# Substitutions in a nanobody designed against a RelE/ParE family toxin

The target is a type II toxin-antitoxin system RelE/ParE family toxin from the Terrabacteria group.

Target sequence: MYEIIFYDTADGKCPVQDFLDSLDSKFLAKTLRTIDLLETNGPLLREPYSKPLENGIFELRTKHGSDINRVFYFFIIGQKIILTNGIIKKTNKTPKSAIDLAKKYKTDYEWRHRNEQL

Starting nanobody, numbered sequentially along the chain: QVQLVESGGGLVQAGGSLRLSCAASGFISSIANVAWYRQAPGKEREWVAAIIPYGGYIRYADSVKGRFTISRDNAKNTVYLQMNSLKPEDTAVYYCNVEEEIGYWDYEDYWGQGTQVTVSA

The predicted pose of the binder on its target:
Amino acid sequence: MYEIIFYDTADGKCPVQDFLDSLDSKFLAKTLRTIDLLETNGPLLREPYSKPLENGIFELRTKHGSDINRVFYFFIIGQKIILTNGIIKKTNKTPKSAIDLAKKYKTDYEWRHRNEQL
Amino acid sequence: QVQLVESGGGLVQAGGSLRLSCAASGFISSIANVAWYRQAPGKEREWVAAIIPYGGYIRYADSVKGRFTISRDNAKNTVYLQMNSLKPEDTAVYYCNVEEEIGYWDYEDYWGQGTQVTVSA
Repeated sequence: MYEIIFYDTADGKCPVQDFLDSLDSKFLAKTLRTIDLLETNGPLLREPYSKPLENGIFELRTKHGSDINRVFYFFIIGQKIILTNGIIKKTNKTPKSAIDLAKKYKTDYEWRHRNEQL
Repeated sequence: QVQLVESGGGLVQAGGSLRLSCAASGFISSIANVAWYRQAPGKEREWVAAIIPYGGYIRYADSVKGRFTISRDNAKNTVYLQMNSLKPEDTAVYYCNVEEEIGYWDYEDYWGQGTQVTVSA
């Protein structure tokens, strides 16, 4: 069992929460179920729900009709998973800009928490 | 697989309360999404409230926040909607919905027959 943590920006915004708030109720329900699967399975979660990307970034995938949303995440020590940002895209290719944003958030998180061990 | 039966509807004056029940006659998976919807005459069906199974996450439509409470009794295989401070605008047929994933990204919806709620001024 892993701990799911939503990344917060330095000024207190939560990109994943904002993303979840933008979803209609059925898409939200499916997305939260997929996050719960991630919490339960951690690194064992496989396609179609999870896909590794680059630089330790993974994408969590949820389908609703013709839409697929993607929530990006990474692991940290102590069985913790940080969710960084989310998007909805109809194509099967994840935009570079979304991956770059996830990397930016990962770097920010690691820097701000560099003195927190365990 | 799942048969849903709503009950508890009726006629009530504005400001009153009702408790809707949705009894399932088949197994409801612990991972199934459960929700209430409603449909007023001449309008499209609209979402009201939902329970997301893992972690007990609960969401309400803005129009009912603070007045309605969704809950689930797994032992009785039943979903509830407690409706307080009812308004004439809440008049609708209320439907129970259970959504279950039956394969990778393959979902099956189950719906009850609906129960009428009428709120008089």

All structures and outcomes here are computed predictions, not measurements.

## 1. R59L

The first candidate, R59L in CDR2, was a poorer predicted binder than the starting design. The arginine had hydrogen-bonded to the backbone of target L23 and rested against target L28. Leucine is shorter and cannot donate that bond, which may explain the loss, although the candidate could not be placed reliably on the target.

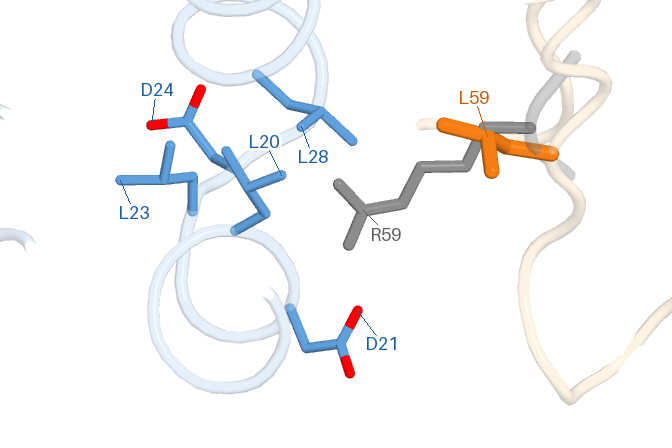
R59L near target D21, L23 and L28, with the old side chain in gray, the new one in orange and target residues in blue. These views use one predicted model apiece and draw its polar contacts as dashes; a bond that most other predictions lack is treated as absent in the text.

## 2. D109Y

Computed binding went down with D109Y in CDR3. The aspartate had formed a salt bridge with target K26, and tyrosine replaced its charge with a bulky ring. The resulting pose was uncertain, but a small polar partner probably suits this lysine better.

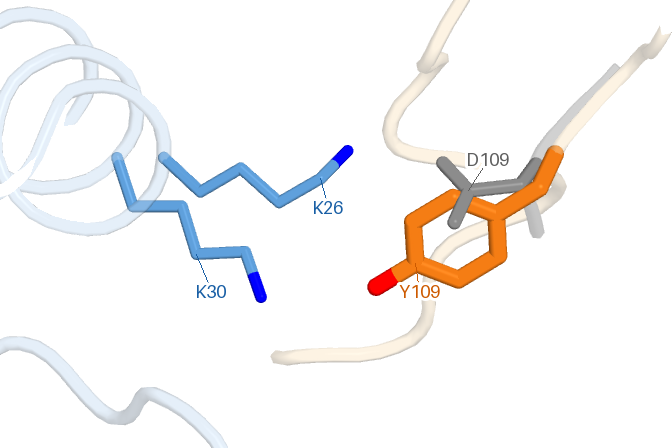
D109Y beside target K26 and K30.

## 3. W105E

W105E, also in CDR3, was predicted to weaken binding. The tryptophan had lain against target P48, Y49, R61, K63 and I68, and no dependable pose emerged without it. Despite the nearby positive charges, this patch seems to favor a broad ring over a carboxylate.

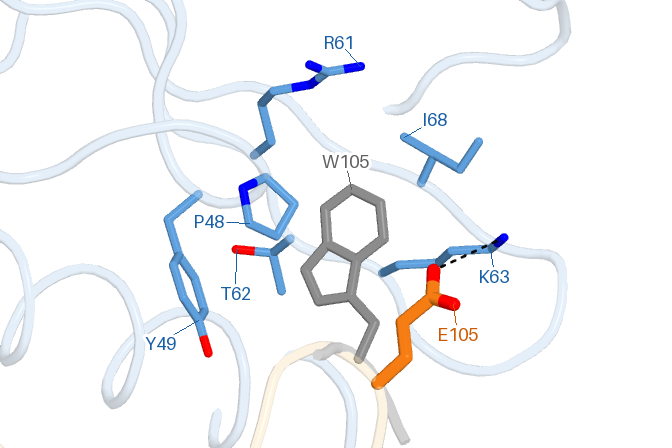
W105E among target P48, Y49, R61, K63 and I68.

## 4. I52Y

Predicted binding was greatly improved by I52Y in CDR2. Isoleucine had reached only target A29, whereas tyrosine spread across target S25, L28, A29 and L32 and hydrogen-bonded to S25. The ring probably suited this largely nonpolar helix face, with its hydroxyl serving the polar edge.

Elsewhere, binder Y57 gained a hydrogen bond to target Q17 and the backbone of binder W105 gained one to target K30, while some contacts with target K26 and K30 disappeared. This candidate became the working design.

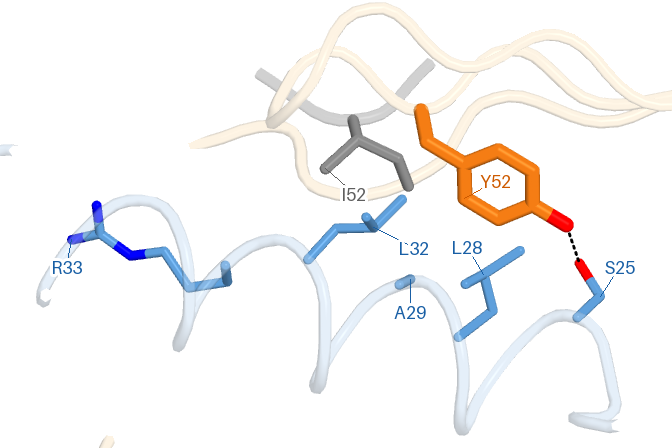
I52Y against target S25, L28, A29 and L32.

## 5. Y57R

Y57R in CDR2 gave a much poorer predicted binder. The tyrosine had touched target L32 and bonded to target Q17. Arginine instead formed a salt bridge with target D36, and binder Y52 lost its hold on target S25. The new ion pair apparently could not make up for the aromatic contact and the disturbance nearby.

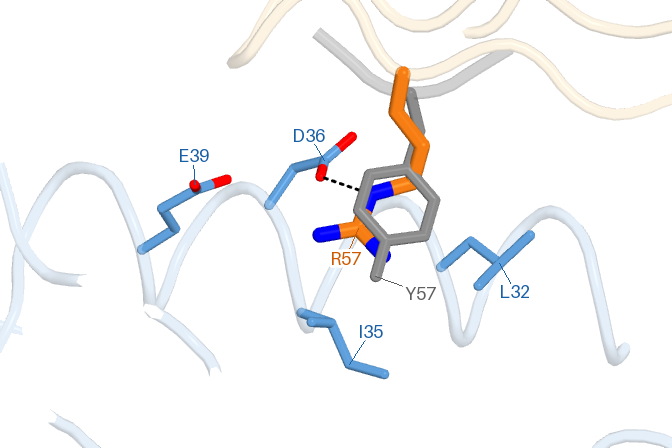
Y57R near target L32 and D36, with the old binder overlaid on the new pose.

## 6. Y52S

Y52S was predicted to be harmful. The nanobody shifted, leaving the serine against target L32 and hydrogen-bonded to target D36, without the tyrosine's contacts to target S25, L28 and A29. New contacts formed elsewhere, but serine was probably too small to cover the helix as the ring had.

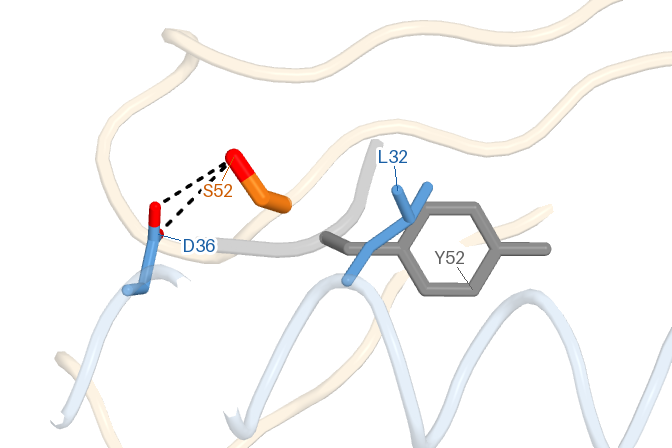
Y52S near target L32 and D36, with the old binder overlaid on the new pose.

## 7. N33E/Y52I

Computed binding fell sharply with N33E/Y52I. In CDR1, the glutamate kept the asparagine's hydrogen bond to target S25 and formed a salt bridge with target K26, while binder E99 switched from that lysine to target K30. The restored isoleucine touched only target L28 and A29. Undoing I52Y is a likely cause, given candidate 4, but the glutamate's share cannot be separated.

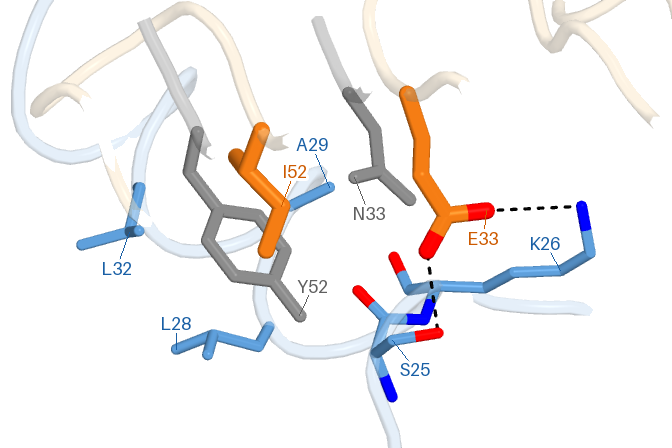
N33E/Y52I along target S25, K26, L28, A29 and L32.

## 8. N33L/D109N

N33L/D109N left predicted binding about unchanged. Leucine gave up the asparagine's contacts with target S25 and A29 and leaned on target K26. Binder N109 replaced the salt bridge to that lysine with a hydrogen bond, and binder N97 regained one too. A charge at 109 therefore seemed dispensable in this combination. The working design stayed as it was.

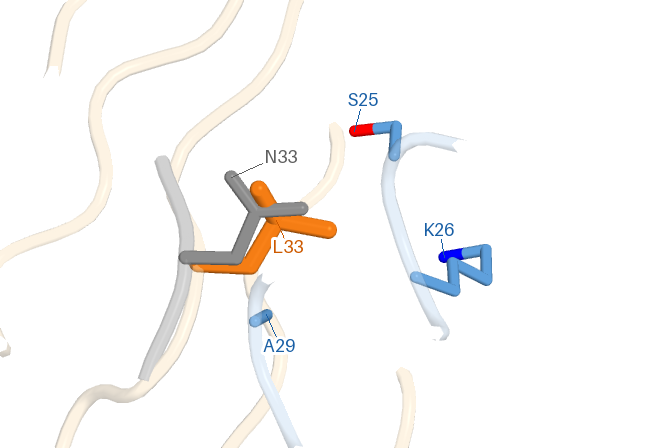
N33L beside target S25, K26 and A29.

## 9. Y52K/Y57H

The pair Y52K/Y57H was predicted to weaken binding severely. It removed both tyrosines that had met target L32, and the model found no convincing placement. A charged lysine and a smaller, more polar ring plausibly suit the target's leucines poorly, though neither can be blamed alone.

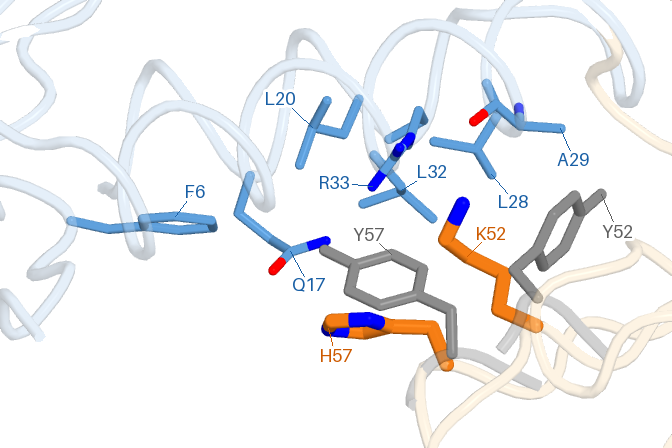
Y52K/Y57H overlaid on the earlier pose, near target Q17, L28, A29 and L32.

## 10. S30N/Y57W

S30N/Y57W produced a better predicted binder. Tryptophan lost the tyrosine's hydrogen bond to target Q17 but extended from target L32 to F6, L20 and L28, a hydrophobic cluster suited to a large ring. Binder R59 traded its contacts with target L23 and L28 for a salt bridge with target D21.

Position 30 in CDR1 had no consistent target contact before or after, so the tryptophan is the likelier contributor, although it was not tested alone. Both substitutions entered the working design.

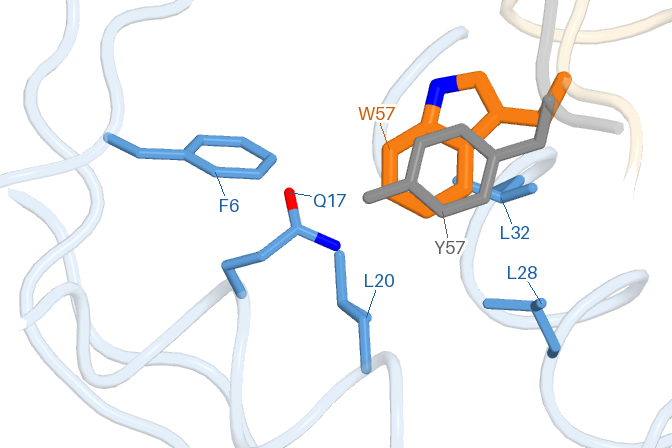
Y57W among target F6, Q17, L20, L28 and L32.

## 11. Y54E/Y107N

Predicted binding was greatly reduced by Y54E/Y107N. In CDR2, Y54 had rested on target R33 and D36. Glutamate made a salt bridge with the former but brought its negative charge close to the latter. In CDR3, Y107 had covered target A29 and K30, whereas asparagine only grazed K30. Repulsion and lost aromatic surface could both have contributed.

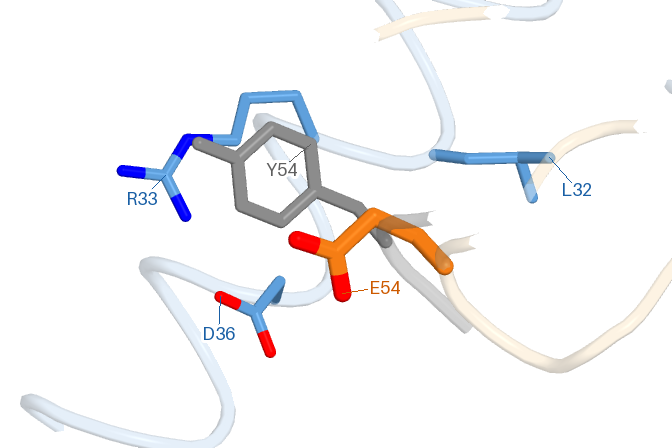
Y54E beside target L32, R33 and D36.

## 12. Y52W/Y107F

With Y52W/Y107F, computed binding dropped steeply. Both positions stayed aromatic, yet the pose became unreliable. Tryptophan may have been too bulky for the site of binder Y52, and it lacks the hydroxyl that bonded to target S25. Position 107 also lost a hydroxyl, so the cause remained unresolved.

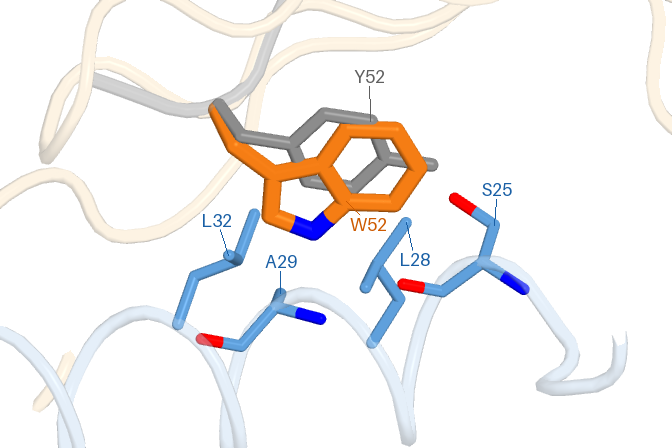
Y52W overlaid on the earlier pose, against target S25, L28, A29 and L32.

## 13. W105G

W105G was predicted to be very harmful. The tryptophan had contacted target P48, Y49, R61, T62 and K63, with a backbone hydrogen bond to target K30. Glycine kept only a faint touch on K63 and may also have loosened the loop. Together with W105E, this suggested that the large ring anchors CDR3.

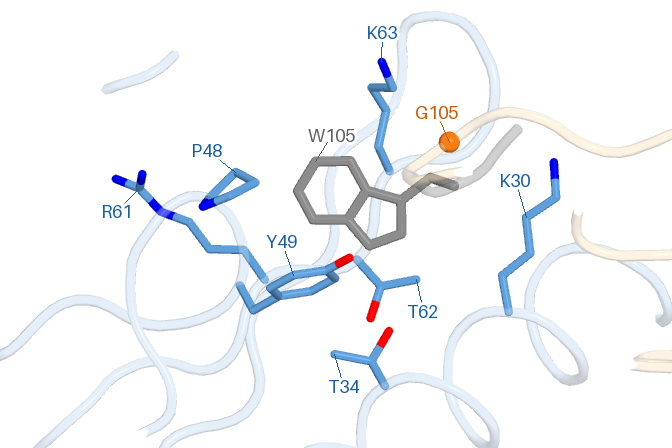
W105G among target K30, P48, Y49, R61, T62 and K63.

## 14. Y52R

The Y52R candidate was a far poorer predicted binder, and its position on the target was uncertain. Arginine offers length and hydrogen-bond donors, but would put a charge where tyrosine had covered target L28, A29 and L32. As with the other replacements here, the tyrosine's shape and chemistry seemed hard to match.

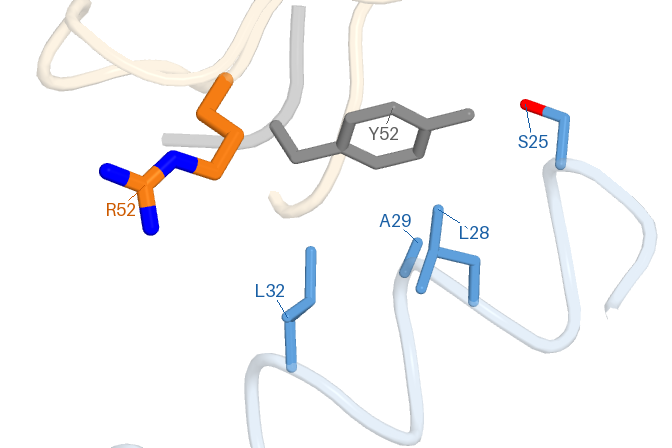
Y52R overlaid on the earlier pose, against target S25, L28, A29 and L32.

## 15. A32I/E99S

A32I/E99S was predicted to be harmless but brought no clear gain. In CDR1, alanine had only brushed target A29, whereas isoleucine reached target A29, K30 and R33. In CDR3, serine replaced the glutamate's salt bridge to target K26 with a hydrogen bond, and binder N33 lost its bond to target S25. Gains and losses may have cancelled, and neither substitution was kept.

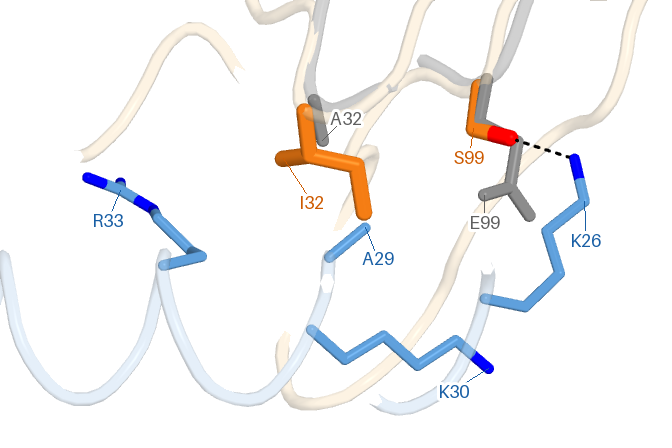
A32I/E99S near target K26, A29, K30 and R33.

## 16. Y54W/W57L

Y54W/W57L was predicted to weaken binding substantially. Tryptophan at 54 still met target R33 but no longer D36. Leucine at 57 scarcely reached target L32 and left target F6, L20 and L28 uncovered. Hydrophobicity without reach seemed insufficient there, though the change at 54 may also have mattered.

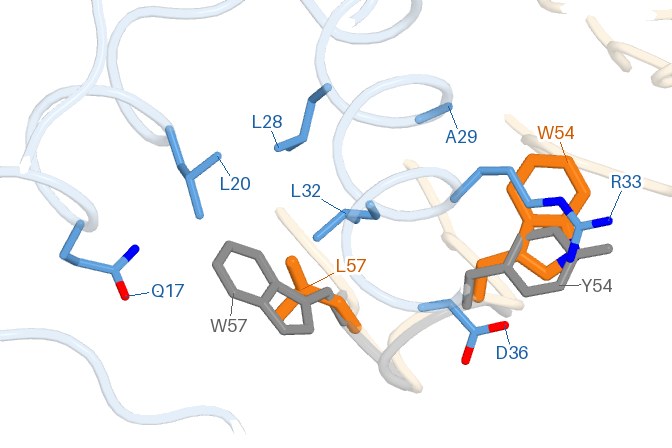
Y54W/W57L near target L20, L28, L32, R33 and D36.

## 17. N33W/E99Q

Predicted binding was reduced by N33W/E99Q. Tryptophan lay across target S25, K26 and A29 but lacked the asparagine's hydrogen bond to S25. Glutamine still touched target K26, without a salt bridge, and framework residue W47 lost contact with target S25. Since candidate 15 had tolerated a neutral residue at 99, crowding at 33 is a plausible but unproven explanation.

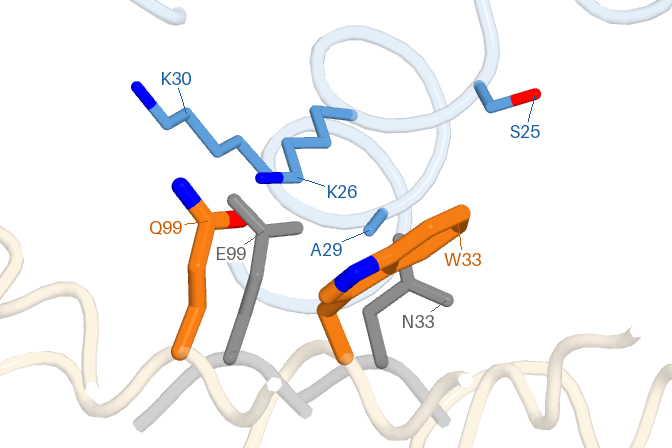
N33W/E99Q beside target S25, K26, A29 and K30.

## 18. A32I/Y104V

Computed binding went up with A32I/Y104V. Isoleucine again extended to target A29, K30 and R33, probably using the nonpolar stems of the two charged residues. Valine in CDR3 kept the tyrosine's contacts with target P48 and Y49 despite its smaller size. Binder E99 moved its salt bridge from target K26 to K30, and binder W105 exchanged target T62 for I68.

The added surface at 32 may have helped, but A32I had brought no net gain alongside E99S, and neither substitution was tried alone. Both were carried into the working design.

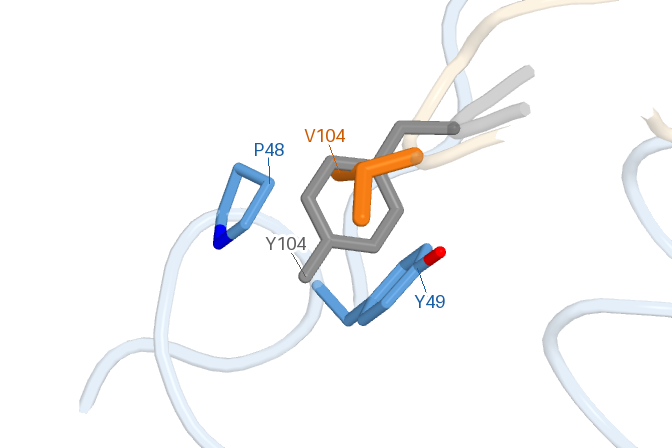
Y104V against target P48 and Y49.

## 19. R59F

R59F made a much poorer predicted binder. Arginine had rested on target L28, whereas phenylalanine made only marginal contact with target D21. Binder W57 also lost L28, and binder Y54 moved off target R33. As with R59L, a nonpolar residue seemed unable to replace a long, flexible, charged side chain beside the hydrophobic patch.

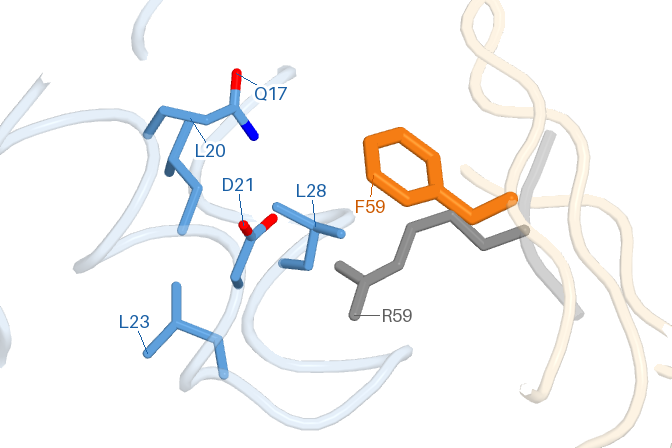
R59F near target L20, D21, L23 and L28.

## The resulting design

Candidate 18 was the best overall, carrying S30N/A32I/I52Y/Y57W/Y104V. It was a far better predicted binder than the starting nanobody, with a confidently modelled interface.

Final sequence: QVQLVESGGGLVQAGGSLRLSCAASGFISNIINVAWYRQAPGKEREWVAAIYPYGGWIRYADSVKGRFTISRDNAKNTVYLQMNSLKPEDTAVYYCNVEEEIGVWDYEDYWGQGTQVTVSA

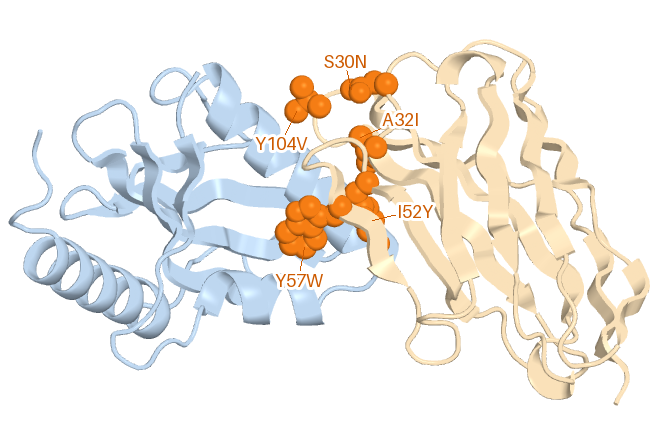
The whole final complex, with the target in pale blue, the binder in pale orange and side chains that differ from the start as orange spheres.

## What this target wants from a binder

The predictions favor aromatic coverage of the helical surface formed by target L20, L28, A29 and L32. Tyrosine at binder position 52 had the clearest support, combining that coverage with a hydrogen bond to target S25. Every design with a smaller, larger or charged residue there fared worse. Tryptophan was favored at binder 57, where candidates carrying arginine, histidine or leucine did poorly. Beside it, binder 59 favored arginine over leucine or phenylalanine, although its polar contacts varied between models.

A second anchor was binder W105, against target P48, Y49, R61, K63 and I68, where both glutamate and glycine reduced predicted binding. Valine sufficed next door at 104, in a design that also had isoleucine at 32 reaching target A29, K30 and R33. The predictions support keeping binder Y54 and Y107 as well, though these were only changed in pairs.

Around target K26, K30 and R33, the best design used the acidic binder residues E99, E101 and D109. E101 was never varied, and small polar residues were tolerated at 99 and 109 in paired substitutions. The predictions argue against bulky rings at 109 and possibly 33, and against trading aromatic contact for a new salt bridge, particularly with an acid close to target D36.